Target, the DUF1905 domain-containing protein from Chitinophaga (possibly one domain of it): MQTPLCNKKYQLQKFPGKGGWTYAHIPEASNGKRKISVFTKVSGTIDDYAITNATLMSMGERRYFIPVNAAIRKQIGKEAGDWVKIVLHIQEAGAPVAADEFTTCLKDEPAAWEHYKTFSKTEQQAWIRWVNEPAEEKTRVERIADAVTKIAKGKKFS
Starting binder, a nanobody: EVQLVESGGGLVQAGDSLRLSCTASGRTEGIVLAAWFRQAPGKEREFVSVILIIFGTADYADSVRGRFSISADSAKNTVYLQMNSLKPEDTAVYYCAVKLGDDFSNYRSPDGYDHWGQGTQVTVSS

Residues were numbered sequentially along each chain as shown. Everything said here about structure and binding came from computer prediction, not from measurement.

The site on the target was a largely greasy, aromatic surface built on strands, with F15, W21, F39, M57, M59 and F65 at its core and P67 at one side. Around it lay the K18-G19-G20 loop, strand residues with exposed backbone (K41, T55, S58), and a more polar edge formed by N69, A70 and R73. In the starting model, binder CDR2 covered much of the greasy surface: V50 and D59 met F39, L52 met M57 and F65, I54 met F15, and F55 sat among F15, M59 and F65. The side chain of T57 hydrogen-bonded to the backbone of S58. From CDR1, V32 touched W21. In CDR3, F104 lay against W21, M57 and P67, Y107 against F39 and T55, and D102 formed a salt bridge with R73.

Trial 1 made the change F104V in CDR3. Owing to F104V, the complex was predicted to weaken, and the working design stayed as it was. F104 had touched W21, M57 and P67, and its backbone had hydrogen-bonded to T55. V104 still reached W21 and M57, but the contact with P67 and the backbone bond were gone; a new contact between binder L52 and W21 did not make up for them. The likely reason is that valine is smaller than phenylalanine and has no aromatic ring to offer this surface.

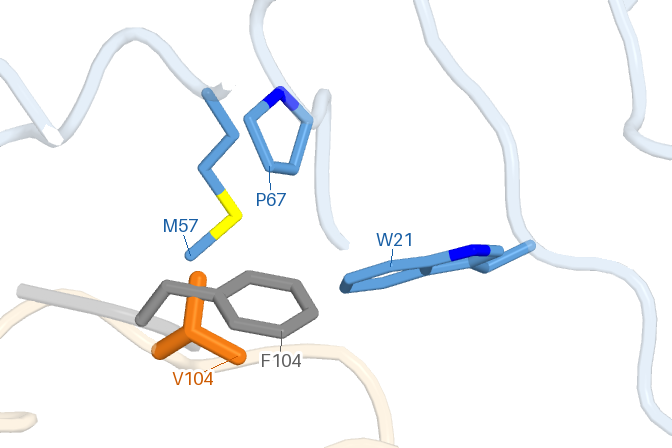
Close-up of F104V, with the old binder laid onto the new pose: old side chain gray, new one orange, and target residues W21, M57 and P67 blue. Here and below, any dashes link polar atoms that lie close in one sampled model; the text counts only contacts that most of the models share.

Trial 2 made the change F55I in CDR2. Compared with the working design, F55I was predicted to reduce affinity for the target, so it was not kept. I55 touched the same three target residues as F55 had: F15, M59 and F65. The losses appeared around it, where V32 no longer met W21, I54 no longer met F15, and T57 shifted its packing from S58 to F39. Isoleucine is greasy but not aromatic, and it may have filled the space among these side chains less well.

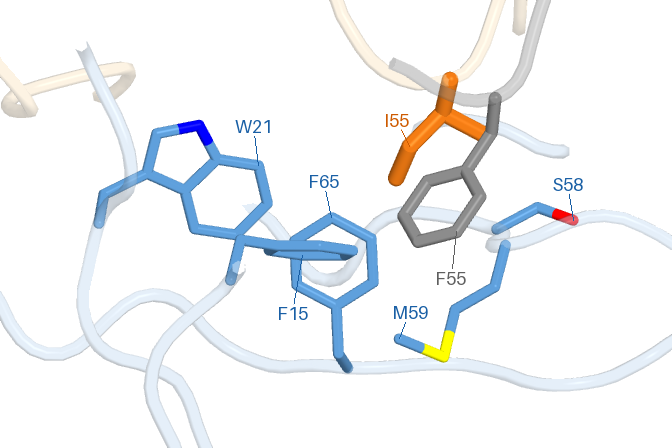
Close-up of F55I with target residues F15, W21, S58, M59 and F65.

Trial 3 returned to the same position with F55L. The binder was altered by F55L, and its grip on the target was thereby predicted to loosen greatly; F55 remained. The model gave no trustworthy placement for L55, so there were no new contacts to compare with the old ones to F15, M59 and F65. Leucine, like isoleucine, lacks the aromatic ring, which fits the direction of both results, but the contacts do not explain why leucine fared so much worse.

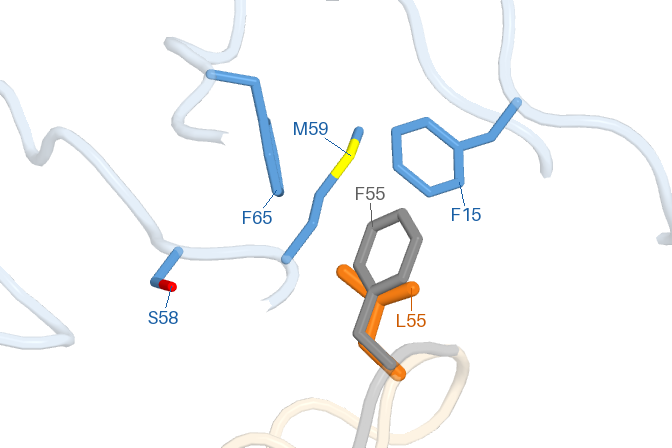
Close-up of F55L with target residues F15, S58, M59 and F65.

Trial 4 made the change A58F, also in CDR2. According to the structural model, A58F greatly decreased binding to the target, and A58 was retained. The alanine had made only marginal contact with V38 and F39. Phenylalanine would bring another aromatic group towards F39, yet the prediction settled on no reliable arrangement. Its much greater bulk was probably hard to fit where a very small side chain had been.

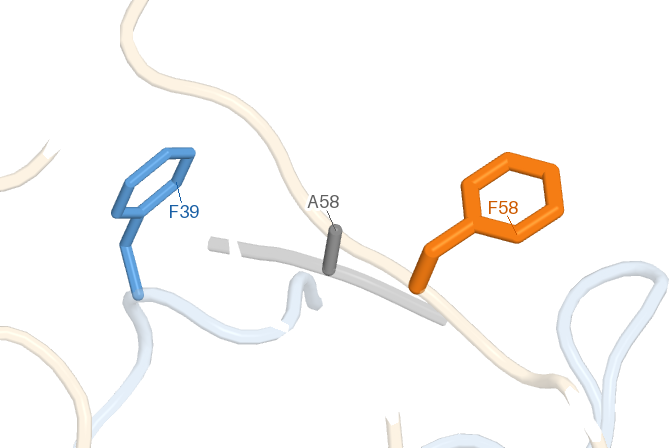
Close-up of A58F with target residue F39.

Trial 5 combined three changes: V32R in CDR1, and S105D and P110E in CDR3. The effect of V32R, S105D and P110E on target engagement was predicted to be an improvement over the working design, and all three were carried forward. V32 had touched only W21; R32 kept that contact, added G19, and hydrogen-bonded through its side chain to the backbone of G19 and G20. At 105, the backbone bond to K41 persisted, while the new aspartate side chain bonded to the backbone of T55 and touched N53 and A54. Position 110 had no steady target contact before or after. Some older contacts were lost, including those of I54 with F15 and D102 with W21. The added polar side chains plausibly helped by reaching exposed backbone, but the trial could not divide the credit among the three.

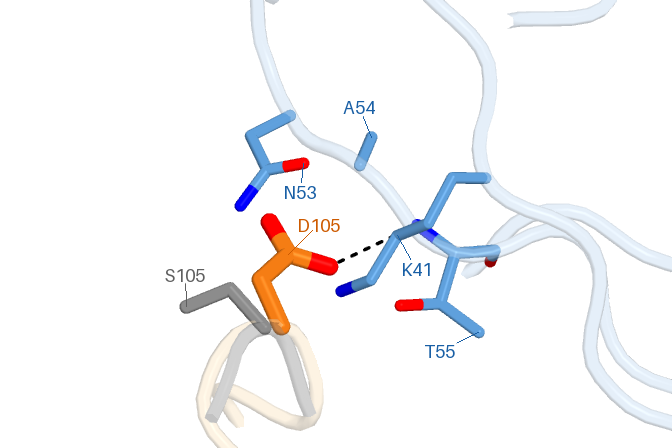
Close-up of S105D with target residues K41, N53, A54 and T55.

Trial 6 combined V50I and L52Y in CDR2 with F104W in CDR3. Owing to V50I, L52Y and F104W, the complex was predicted to weaken severely, and the working design was unchanged. Before the changes, V50 met F39, L52 met W21 and F65, and F104 met W21, M57 and P67. None of the three replacements received a dependable placement. Two of them were larger aromatic groups, so crowding is a reasonable suspicion, but the trial did not show which change did the harm.

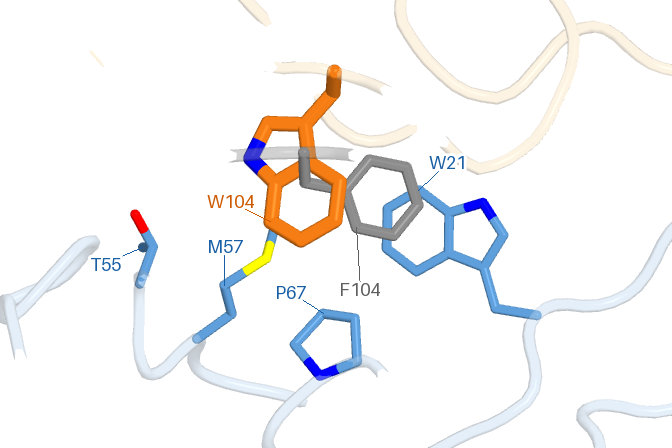
Close-up of F104W with target residues W21, T55, M57 and P67.

Trial 7 made the single change T57M in CDR2. Compared with the working design, T57M was predicted to reduce affinity for the target by a large margin, so T57 stayed. The threonine had touched V38 and S58, and its side chain had hydrogen-bonded to the backbone of S58. No believable pose emerged for M57. Methionine is longer and cannot replace the bond made by threonine's hydroxyl, which is a likely part of the loss.

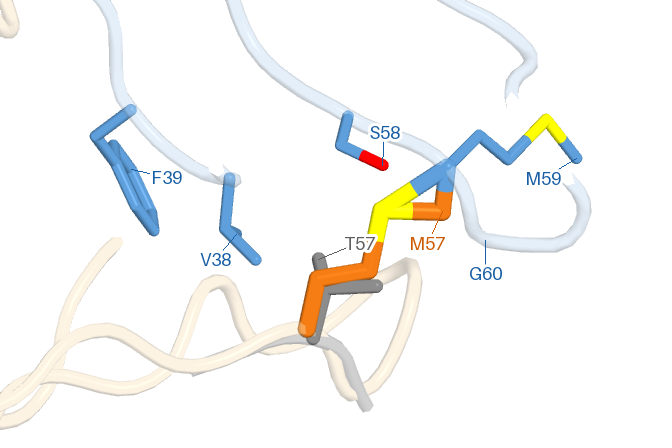
Close-up of T57M with target residues V38, F39, S58, M59 and G60.

Trial 8 combined I53V and T57N in CDR2 with D105S in CDR3. The binder was altered by I53V, T57N and D105S, and its grip on the target was thereby predicted to loosen greatly; none was carried forward. I53 had made no steady target contact, T57 had its bond to S58, and D105 had its contacts with K41, N53, A54 and T55. The variant yielded no pose firm enough to show what replaced them. D105S restored the starting residue and removed a charged group, while asparagine kept some polarity at 57. The cause could lie with either, or with the combination.

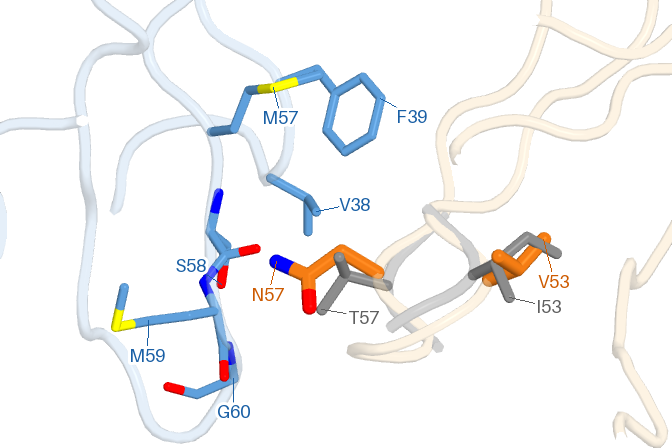
Close-up of T57N and I53V, with the variant laid onto the earlier design's pose and target residues V38, F39, M57, S58, M59 and G60.

Trial 9 made the single change I54R in CDR2. According to the structural model, I54R greatly increased binding to the target, and R54 joined R32, D105 and E110 in the working design. I54 had touched only W21. R54 held that contact, added F15, and formed a side-chain hydrogen bond to the backbone of P16. In exchange, R32 lost its bond to G19 but kept the one to G20. Arginine's long side chain can lie along aromatic groups and still offer a polar end, something isoleucine cannot do, and this probably accounts for the gain.

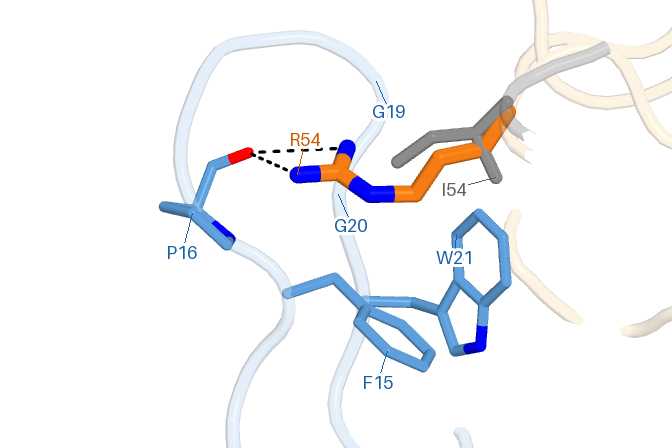
Close-up of I54R with target residues F15, P16, G19, G20 and W21.

Trial 10 combined E29L in CDR1 with D103L and D105A in CDR3. The effect of E29L, D103L and D105A on target engagement was predicted to be a large reduction relative to the working design, which was kept. E29 had grazed K18 and G19, and D103 had grazed N69. D105 had done more, with its backbone bonded to K41 and its side chain touching A54 and bonding to the backbone of T55. No reliable pose was found for the variant. All three changes removed a negative charge, and alanine could not make the side-chain bond to T55, but their separate effects remained unknown.

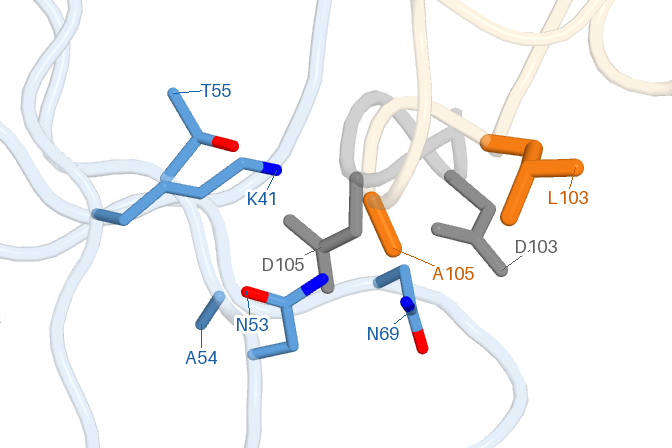
Close-up of D105A and D103L, with the variant laid onto the earlier design's pose and target residues K41, N53, A54, T55 and N69.

Trial 11 combined L52I and R54Y in CDR2 with D103S in CDR3. Owing to L52I, R54Y and D103S, the complex was predicted to weaken severely, and all three were set aside. Y54 kept contact with F15 and the side-chain bond to the backbone of P16, but lost W21. I52 gained F39 and lost F65, while S103 stayed at the margin near N69, as D103 had been. D105 also lost its contact with A54 and its side-chain bond to T55. The loss of contacts at several points fits the result, though it cannot be pinned on one change.

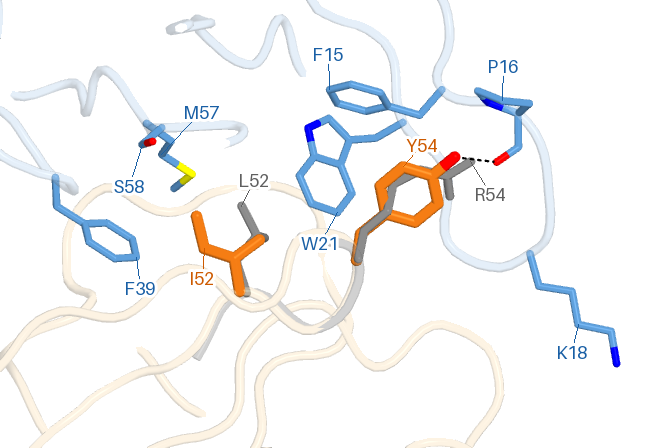
Close-up of R54Y and L52I with target residues F15, P16, K18, W21, F39, M57 and S58.

Trial 12 combined R32Y in CDR1, D59V in CDR2 and F104L in CDR3. Compared with the working design, R32Y, D59V and F104L were together predicted to reduce affinity for the target greatly, so the earlier residues stayed. R32 had contacted G19 and W21 and bonded to the backbone of G20, D59 had met F39, and F104 had met W21, M57 and P67. The new side chains had no dependable placement. The set removed two charges and one aromatic ring, any of which might have mattered.

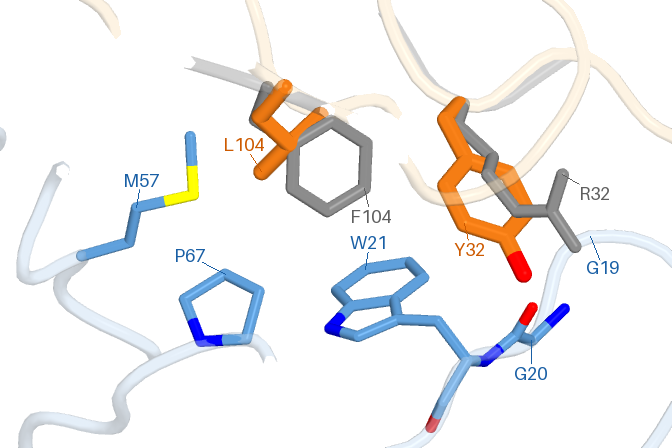
Close-up of R32Y and F104L, with the variant laid onto the earlier design's pose and target residues G19, G20, W21, M57 and P67.

Trial 13 made the single change R54A. The binder was altered by R54A, and its grip on the target was thereby predicted to loosen greatly; R54 was kept. A54 retained contact with W21 but lost F15 and the bond to the backbone of P16. R32 regained its bond to the backbone of G19, which did not compensate. Alanine is probably too short and too nonpolar to replace what arginine did here.

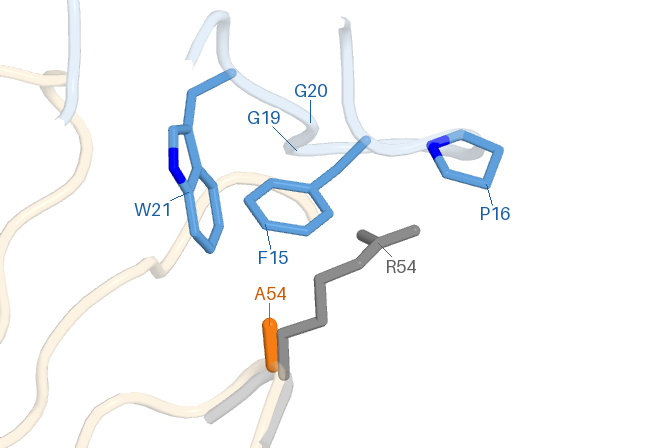
Close-up of R54A with target residues F15, P16, G19, G20 and W21.

Trial 14 made the single change E29S in CDR1. According to the structural model, E29S left binding to the target about the same, and E29 was kept in the working design. The glutamate had only skimmed K18 and G19, whereas S29 rested against K18. Losing a negative charge beside a lysine might have been expected to cost something, but the original contact was slight, which may be why so little changed.

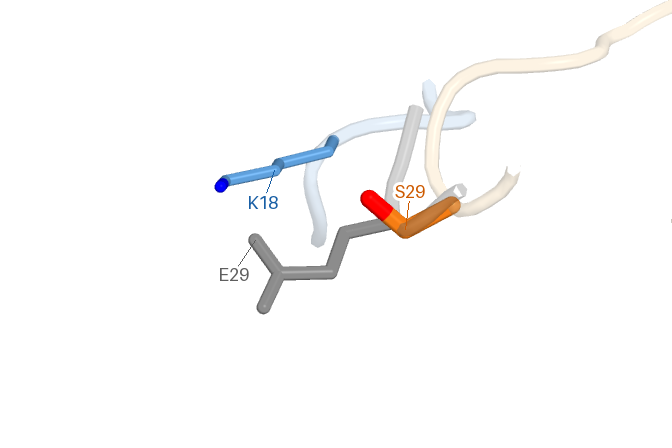
Close-up of E29S with target residue K18.

Trial 15 made the single change T57I. The effect of T57I on target engagement was predicted to be a large reduction relative to the working design, and T57 remained. Its contacts with V38 and S58, and its side-chain bond to the backbone of S58, had no visible successor, because I57 was not placed with any confidence. Isoleucine lacks threonine's hydroxyl, so the loss of that bond is again a plausible cause.

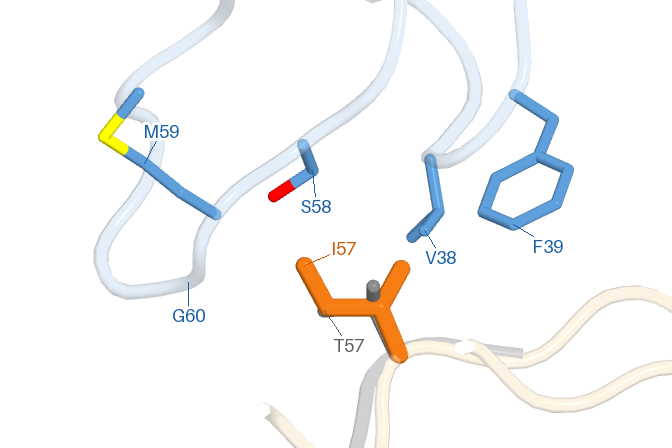
Close-up of T57I, with the variant laid onto the earlier design's pose and target residues V38, F39, S58, M59 and G60.

The best design overall was the one reached in trial 9, carrying V32R, I54R, S105D and P110E. It was predicted to bind far better than the starting binder.

Final binder: EVQLVESGGGLVQAGDSLRLSCTASGRTEGIRLAAWFRQAPGKEREFVSVILIRFGTADYADSVRGRFSISADSAKNTVYLQMNSLKPEDTAVYYCAVKLGDDFDNYRSEDGYDHWGQGTQVTVSS

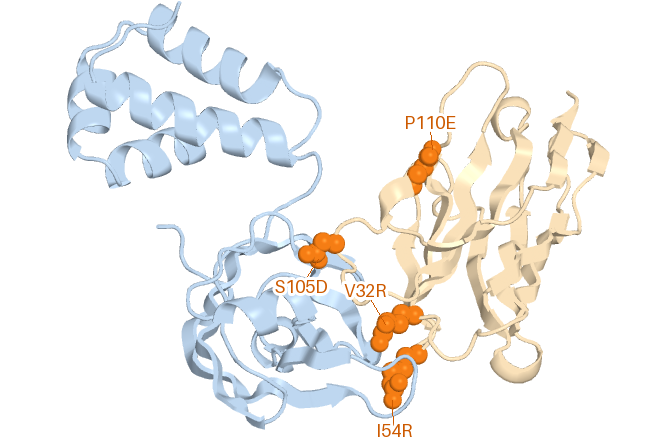
The whole final complex, with the target pale blue, the binder pale orange, and the side chains that differ from the start shown as orange spheres.

The predictions favored a binder that covers the target's aromatic surface while also bonding to the exposed backbone around it. Position 54 gave the clearest lesson: arginine, reaching F15, W21 and the backbone of P16, was strongly preferred to isoleucine or alanine, and tyrosine did poorly as part of a group. Position 55 favored phenylalanine over isoleucine and, more strongly, over leucine. Position 104 favored phenylalanine over valine; tryptophan and leucine there were tried only in unsuccessful combinations. Position 57 called for threonine, whose small polar side chain bonds to the backbone of S58, and greasy methionine and isoleucine were both heavily disfavored. Position 58 favored a small residue over phenylalanine.

Arginine at 32 and aspartate at 105 looked useful for their bonds to the target's backbone, but they arrived together with E110, so their individual worth is unproven. V50, L52 and D59 supported the greasy contacts and were altered only in groups that failed, while D102 and Y107 were never varied; keeping all five is the cautious choice. Position 29 tolerated either glutamate or serine. The main things to avoid were trimming the side chain at 54, removing the aromatic ring at 55 or 104, putting a greasy residue at 57, and adding bulk at 58.